# Fitting two helices to a bacterial response regulator

A lone phenylalanine marks this site, sitting in a loop between a proline and a glutamate. Beside it lies a helix that mixes greasy side chains with acidic ones. The target is a bacterial DNA-binding response regulator, and the starting design was a 78-residue minibinder that laid two helices against it.

Target sequence: MRVLLVEDDLMIGETLTEALQDEAYTADWVKDGKHAILAIETQAYDLILLDLGLPEIDGMGVLKTIRNSKLETPVLILTARDALNDRIKGLDAGADDYVIKPFELGELLARMRVLIRRSQGKAENLLTVGNLSLDTANKRVMLSGKTVIDVTAKEFMLLTTFMLSPDKVLSKNQLEDSLYGWGMEVESNAIEFLIYNLRKKLGHQTIKNVRGLGWYITQQMDDEGHA

Starting binder: MKEEFKKFIKKFRKLLKKLEKYAKKILEAMRKGDDGDDETIATLMWLFILALERMRRAIRRFIHRVRRRIREERERRQ

Predicted starting complex, target first:
Amino acid sequence: MRVLLVEDDLMIGETLTEALQDEAYTADWVKDGKHAILAIETQAYDLILLDLGLPEIDGMGVLKTIRNSKLETPVLILTARDALNDRIKGLDAGADDYVIKPFELGELLARMRVLIRRSQGKAENLLTVGNLSLDTANKRVMLSGKTVIDVTAKEFMLLTTFMLSPDKVLSKNQLEDSLYGWGMEVESNAIEFLIYNLRKKLGHQTIKNVRGLGWYITQQMDDEGHA
Amino acid sequence: MKEEFKKFIKKFRKLLKKLEKYAKKILEAMRKGDDGDDETIATLMWLFILALERMRRAIRRFIHRVRRRIREERERRQ
Repeated sequence: MRVLLVEDDLMIGETLTEALQDEAYTADWVKDGKHAILAIETQAYDLILLDLGLPEIDGMGVLKTIRNSKLETPVLILTARDALNDRIKGLDAGADDYVIKPFELGELLARMRVLIRRSQGKAENLLTVGNLSLDTANKRVMLSGKTVIDVTAKEFMLLTTFMLSPDKVLSKNQLEDSLYGWGMEVESNAIEFLIYNLRKKLGHQTIKNVRGLGWYITQQMDDEGHA
Repeated sequence: MKEEFKKFIKKFRKLLKKLEKYAKKILEAMRKGDDGDDETIATLMWLFILALERMRRAIRRFIHRVRRRIREERERRQ
């Protein structure tokens, strides 16, 4: 899941970026409205975290630009502005929710999950494809409903990307865009290595290759021969 | 394995450094008295609490991983 953080404070921005990465998000961080607009024009995001108190361009101006571009990407406002009028203006301008600084990390993450899930048309924190289940709230991978499988953050992100689009072939570039933000080093075989490790952990037939096109996850019965 | 322990220790040390950084900045801002911006001090304390929550989450994940691996190794021995 790829998130844009628009925050001008260097310490807040660094802290939130690292906290989002801890939680298996791909986080791009920009420090002003101009770079926020550029980022949105060049990259698809699953969620935008927008500080209202940006220098030079008000966060309200960024929000209006996003909605005038007819983007439906969910927007969560981060604000120190707890006055009722400021919150009403943000919601009227098309923000989906807000959180007031200082906030708890758990609150931020819960609100993020709600907005992302709503935009995907899902009501639950659980993704299921065949015998494989992901608990997106607890970052857990379960096989056959009971066996918890240890995965790295990148492996979880890759598996989530596949399970949001079951039976759809995803190219190497699409997978890289989901897992690696701006300025992150991407080794030429990083995706292939992650897929190899996931196959080793989940079963060789869990992720299938389409030569020259990419990979996909499939609803495949276990070896118990379930009809 | 020892690799998972090494990764946890590296992350734990990084978070400890951030906690120390914020504590130093809080103390520095407090020494300025009323000229120290109360909003700045509140922000630094907030960042300190966020770093603590990150550490708590990291520790919890590590404990769950270790407990699960111990259980799985016992089951493999039958």

All structures and binding outcomes here were computed rather than measured. Each design added a few binder substitutions to the best one so far, called the working design.

## 1. Positions 21, 53 and 54

Changing lysine 21 to arginine, glutamate 53 to methionine and arginine 54 to phenylalanine was strongly disfavored by the calculation. No reliable pose emerged, so only the old contacts offered clues. Lys21, on the binder's first helix, had paired with target Glu14. On its second helix, Glu53 had rested against target Leu105, while Arg54 had formed salt bridges to target Glu18 and Asp22. Phenylalanine cannot make those bridges, which made it the likeliest culprit.

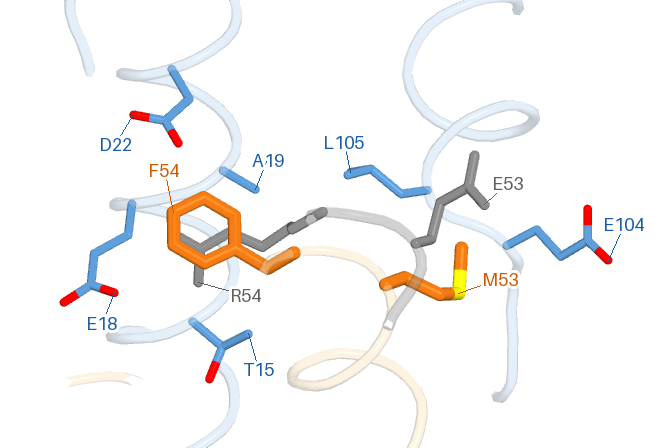
Arginine 54 to phenylalanine and glutamate 53 to methionine near target Glu18, Asp22 and Leu105, with old side chains gray, new ones orange and target residues blue. Throughout, dashed lines are the polar contacts of just the one model drawn; the text follows the consensus of the predictions, so the two can differ.

## 2. Positions 22 and 50

The calculation strongly disfavored tyrosine 22 to histidine with leucine 50 to alanine, and could not place the binder with confidence. Tyr22 had hydrogen-bonded to target Thr15, and Leu50 had nestled against target Thr15 and Leu105. Alanine probably left that nonpolar space underfilled.

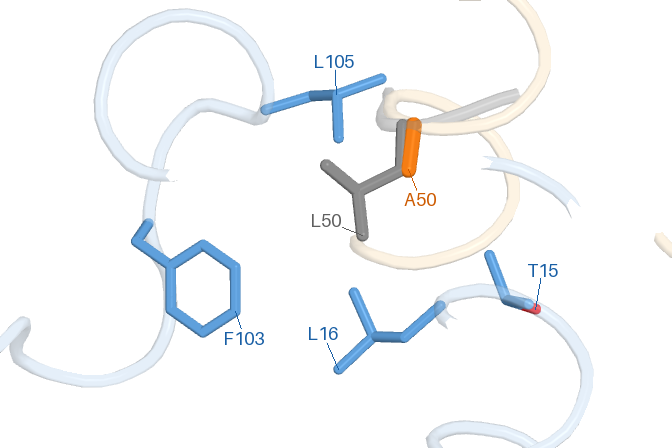
Leucine 50 to alanine, with target Thr15, Leu16, Phe103 and Leu105.

## 3. Positions 18, 54 and 61

Lysine 18 to aspartate, arginine 54 to glutamate and arginine 61 to proline were heavily disfavored together. The pose became uncertain. The three original residues had formed salt bridges along the target's acidic stripe of Glu14, Glu18, Asp22 and Glu23. Two reversed charges would be expected to repel that stripe, and proline tends to break a helix.

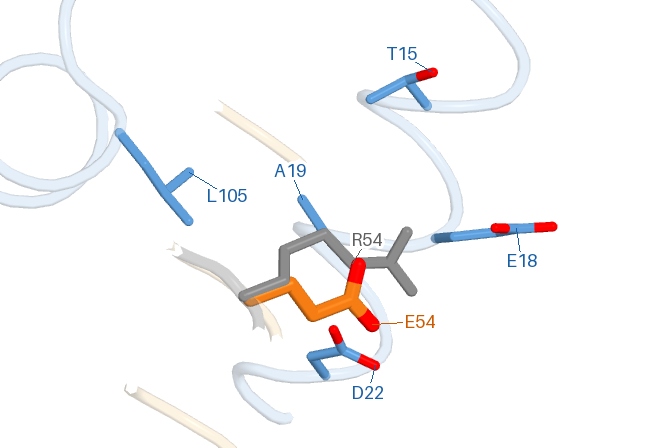
Arginine 54 to glutamate, laid onto the earlier design's pose near target Glu18, Ala19 and Asp22.

## 4. Positions 25 and 50

Pairing lysine 25 to serine with leucine 50 to glutamine was also strongly disfavored, leaving no dependable pose. Lys25 had leaned on target Met11, which serine may have been too short to reach. Glutamine put a polar amide where leucine had covered target Thr15 and Leu105.

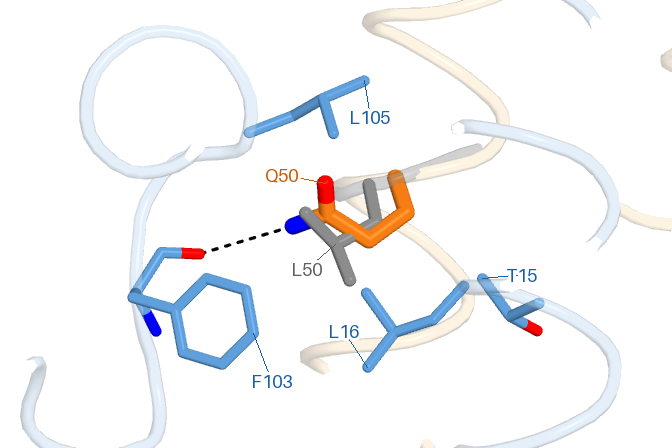
Leucine 50 to glutamine, with target Thr15, Leu16, Phe103 and Leu105.

## 5. Positions 25 and 47

Lysine 25 to aspartate plus leucine 47 to tryptophan was disfavored by a wide margin. The binding arrangement was unresolved. Leu47 had fitted against target Met11, Ile12 and Thr15, where tryptophan may have been too bulky. The short, charged aspartate was also an unlikely partner for Met11.

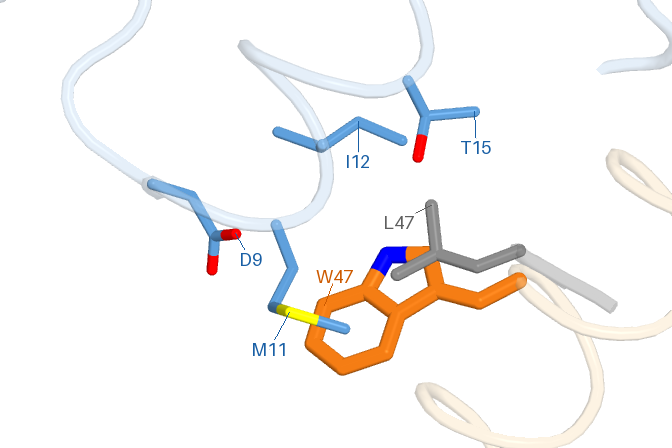
Leucine 47 to tryptophan beside target Met11, Ile12 and Thr15.

## 6. Positions 14 and 44

Lysine 14 to tyrosine with leucine 44 to glycine was favored by the calculation and became the working design. Lys14 had only grazed target Glu18, whereas tyrosine lay against it and added a hydrogen bond. That gain may have outweighed two losses: Gly44 gave up leucine's contact with target Met11, and binder Arg69 lost its salt bridge to target Asp150.

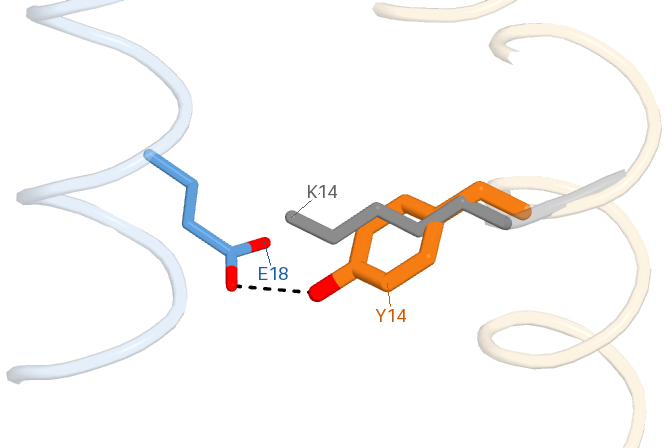
Lysine 14 to tyrosine beside target Glu18.

## 7. Positions 47 and 61

The calculation strongly disfavored leucine 47 to arginine combined with arginine 61 to histidine. It found no convincing pose. Arginine brought a charge to the greasy patch at target Met11 and Ile12, while histidine, shorter and mostly neutral, was unlikely to keep the salt bridge to target Glu23.

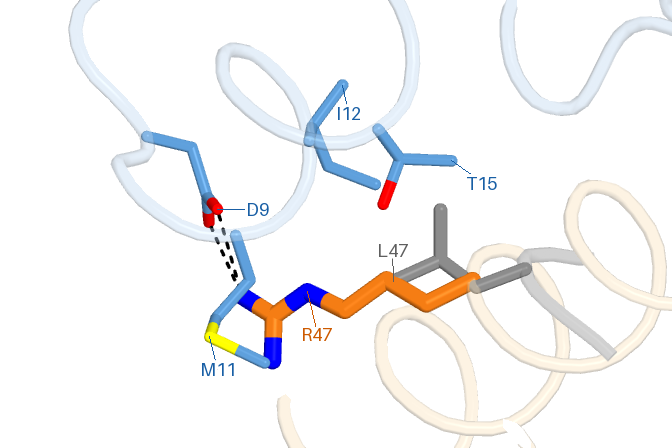
Leucine 47 to arginine, with target Asp9, Met11, Ile12 and Thr15.

## 8. Positions 14, 36 and 69

Tyrosine 14 to phenylalanine, glycine 36 to alanine and arginine 69 to tryptophan made essentially no difference to the calculation, and were not kept. Phe14 lost the hydrogen bond to target Glu18 but still lay against it. Positions 36 and 69 had no lasting target contact before or after. The ring may have mattered more than its hydroxyl, although new contacts elsewhere, including binder Lys21 with target Glu14, could have masked a loss.

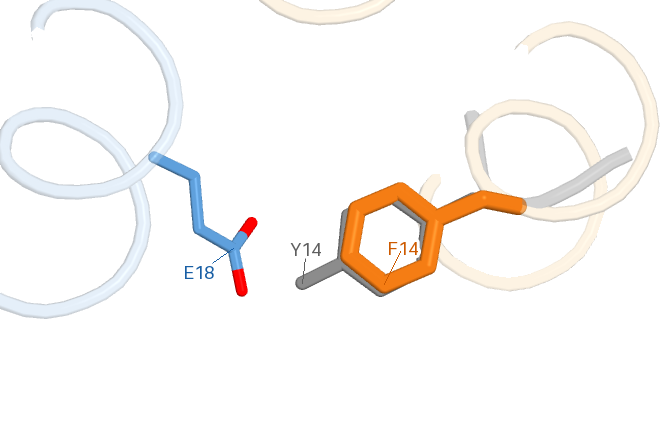
Tyrosine 14 to phenylalanine beside target Glu18, with the old binder laid onto the new pose.

## 9. Positions 10, 53 and 57

The combination of lysine 10 to arginine, glutamate 53 to glutamine and arginine 57 to leucine was disfavored. Position 10 stayed out of the interface. Gln53 touched target Glu104 and hydrogen-bonded to the backbone of target Leu105, but Leu57 only brushed target Glu23, with which arginine had formed a salt bridge. Losing that bridge was the most plausible cost.

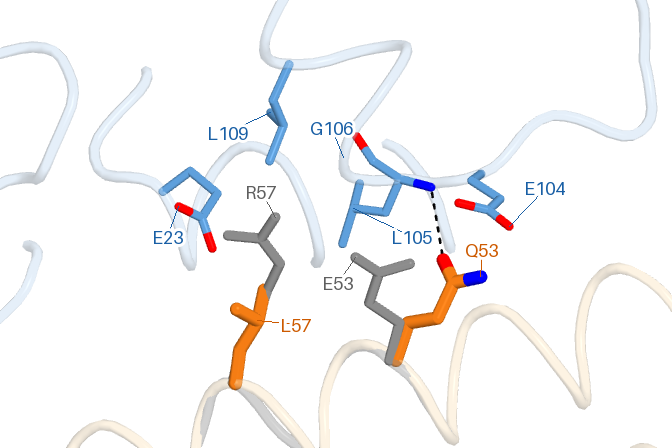
Arginine 57 to leucine and glutamate 53 to glutamine, near target Glu23, Glu104 and Leu105.

## 10. Positions 25 and 54

Lysine 25 to valine alongside arginine 54 to glutamate was sharply disfavored, with no trustworthy pose. As in design 3, a negative charge replaced the partner of target Glu18 and Asp22, suggesting repulsion. Valine also offered less reach toward target Met11.

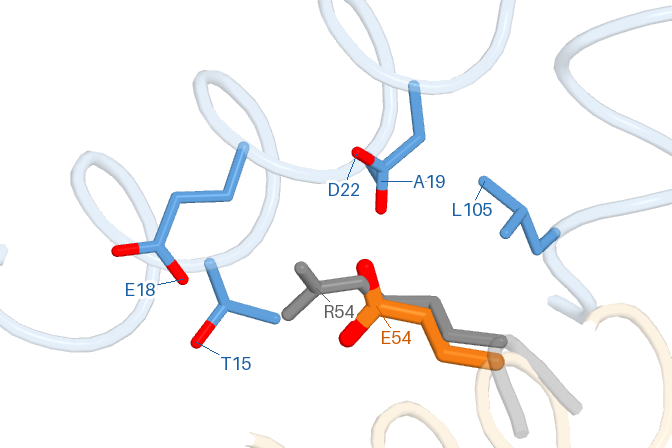
Arginine 54 to glutamate, with target Glu18, Ala19 and Asp22.

## 11. Positions 22, 43 and 53

The calculation favored tyrosine 22 to phenylalanine, threonine 43 to lysine and glutamate 53 to glutamine, and all were carried forward. Phe22 gave up the hydrogen bond to target Thr15 but stayed against target Met11. Lys43 kept threonine's contact with target Ile12 and added a salt bridge to target Asp9.

Gln53 again hydrogen-bonded to the backbone of target Leu105, and a neutral amide should suit neighboring Glu104 better than another acid. Its presence here suggested that design 9 had suffered from a different substitution.

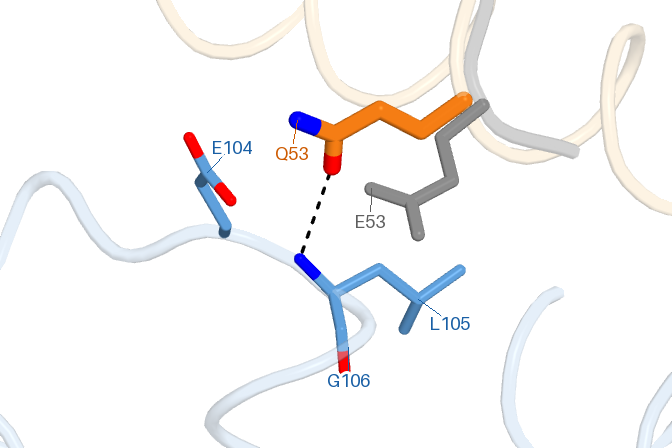
Glutamate 53 to glutamine, with target Glu104, Leu105 and Gly106.

## 12. Positions 25, 49 and 65

Lysine 25 to methionine, isoleucine 49 to arginine and arginine 65 to glutamine were favored, giving a new working design. Met25 kept the contact with target Met11, offering lysine's reach without its charge. Ile49 had made no stable contact, but Arg49 formed a salt bridge to target Glu104, and binder Gln53 gained a hydrogen bond to the same residue. These gains probably offset the loss of Arg65's hydrogen bond to the target Val151 backbone and of binder Phe22's contact with Met11.

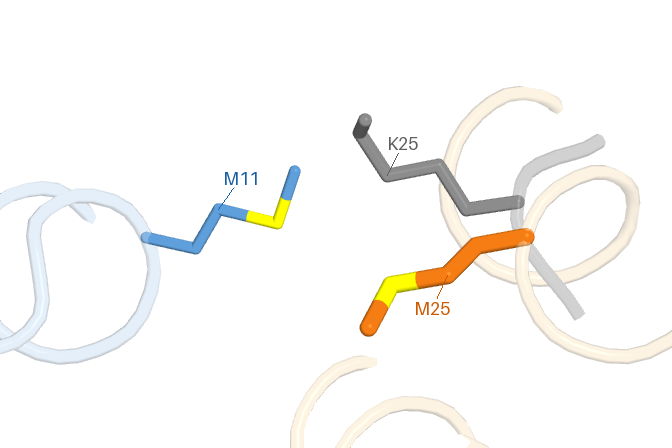
Lysine 25 to methionine beside target Met11.

## 13. Positions 49, 50 and 53

Arginine 49 to isoleucine, leucine 50 to asparagine and glutamine 53 to histidine were strongly disfavored by the calculation. No clear pose remained. All three positions had gripped target Glu104 or Leu105. Isoleucine could not keep the salt bridge, asparagine made a nonpolar contact polar, and histidine may not have reproduced glutamine's hydrogen bonds.

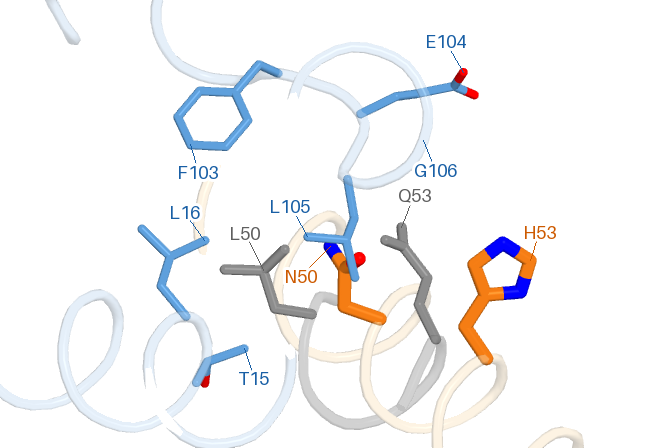
Leucine 50 to asparagine and glutamine 53 to histidine, near target Thr15, Glu104 and Leu105.

## 14. Positions 54 and 61

Arginine 54 to lysine with arginine 61 to tyrosine was heavily disfavored. Lys54 still paired with target Glu18 and touched Ala19, but lost Asp22. Tyr61 dropped the salt bridge to target Glu23 and only skimmed target Val151. Arginine's broad, forked tip can span two acids more readily than lysine's, so charge alone may not have sufficed at 54, though either lost bridge could explain the result.

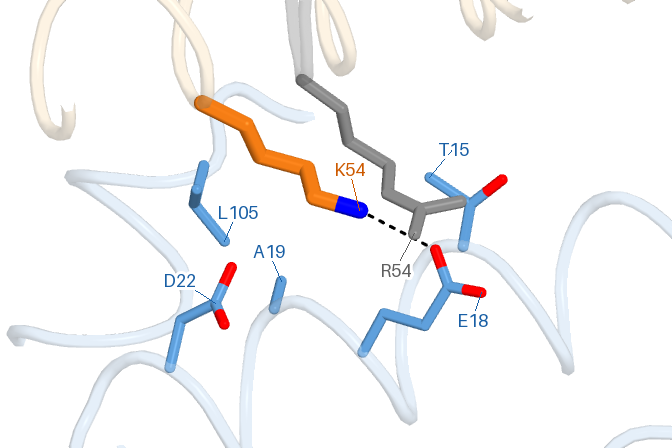
Arginine 54 to lysine, with target Glu18, Ala19 and Asp22.

## 15. Positions 11, 18 and 50

The calculation disfavored lysine 11 to methionine, lysine 18 to leucine and leucine 50 to isoleucine. The two lysines' salt bridges, to target Asp22 and Glu14 respectively, disappeared. Ile50, branched closer to the backbone than leucine, kept target Thr15 but lost Leu105. Binder Arg57 also came near the like-charged target Arg113. Binder Phe22 regained target Met11, apparently too little to compensate.

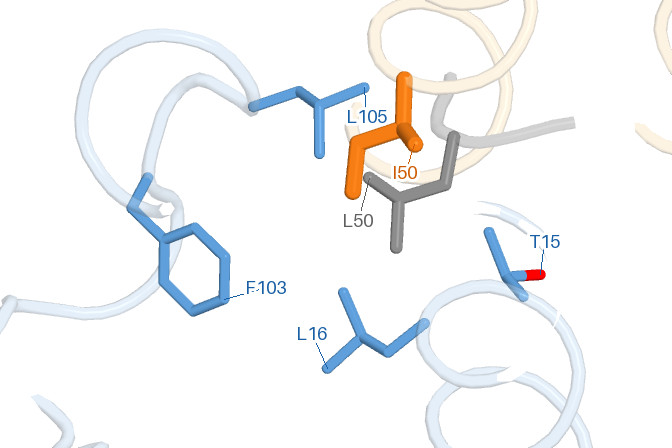
Leucine 50 to isoleucine, with target Thr15, Leu16, Phe103 and Leu105.

## 16. Positions 18, 21 and 46

Lysine 18 to arginine, lysine 21 to phenylalanine and tryptophan 46 to arginine were strongly disfavored, and the binder could not be placed reliably. Arg18 retained the charge that had paired with target Glu14, and Lys21 had hardly touched target Met11. Suspicion therefore fell on losing Trp46, which had covered target Ile12, Lys101, Pro102 and Phe103 and hydrogen-bonded to the Phe103 backbone.

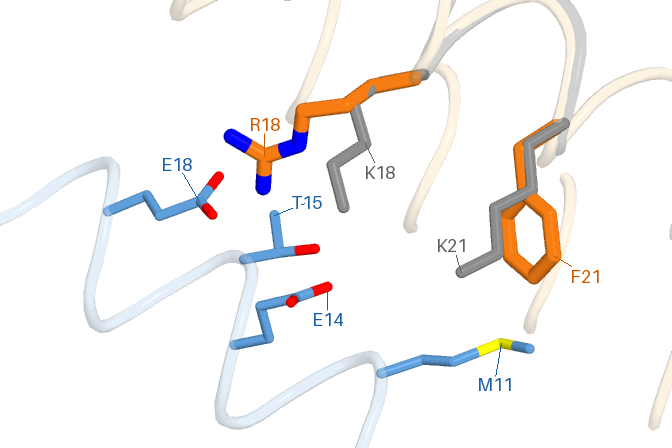
Lysine 21 to phenylalanine and lysine 18 to arginine, laid onto the earlier design's pose near target Met11, Glu14 and Glu18.

## 17. Positions 51, 55 and 56

Alanine 51 to threonine, methionine 55 to isoleucine and arginine 56 to glutamate were favored by the calculation and kept. None of these second-helix positions held a steady target contact before or after. Binder Arg57 newly rested against target Leu105, but the contacts did not reveal how the substitutions helped.

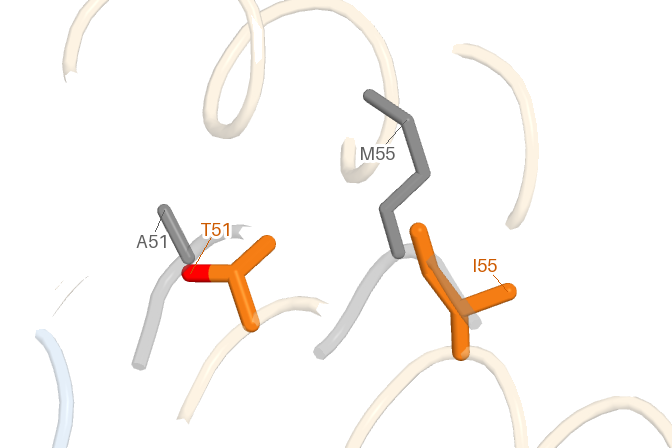
Alanine 51 to threonine and methionine 55 to isoleucine, with no target residue close enough to be drawn.

## What this target wants

Design 17 was the best overall, combining its substitutions with those of designs 6, 11 and 12. It was strongly favored over the start, with a confidently predicted interface.

Final binder: MKEEFKKFIKKFRYLLKKLEKFAKMILEAMRKGDDGDDETIAKGMWLFRLTLQRIERAIRRFIHQVRRRIREERERRQ

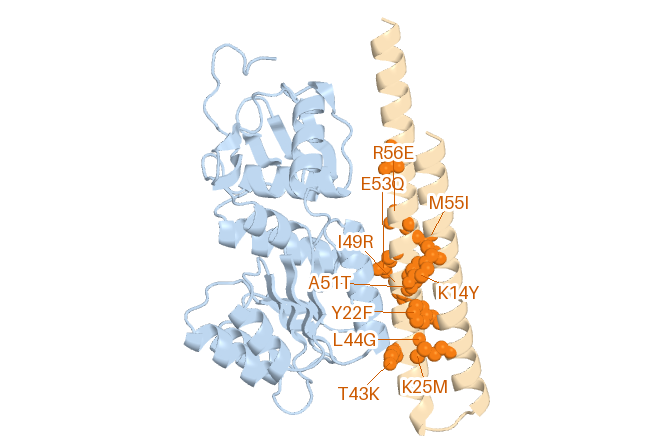
The final complex, with the target pale blue, the binder pale orange and side chains that differ from the start as orange spheres.

Substitutions always came in groups, so preferences at single positions remain inferences. The predictions favor a nonpolar center on the binder: Trp46 against the target's Phe103 loop, Leu47 on Met11, Ile12 and Thr15, and Leu50 between Thr15 and Leu105. A long side chain at 25, such as methionine, suits target Met11.

Around that center, they favor positive charges facing the target's acids: Lys11 for Asp22, Lys18 for Glu14, Lys43 for Asp9, Arg49 for Glu104, Arg54 for both Glu18 and Asp22, and Arg57 and Arg61 for Glu23. An aromatic ring at 14 against target Glu18, and glutamine at 53 bonding to target Glu104 and the Leu105 backbone, complete the interface.

The predictions argue against resizing the central side chains or making them polar, shortening position 25, facing the acidic stripe with more acids, and giving up the arginines at 54, 57 and 61.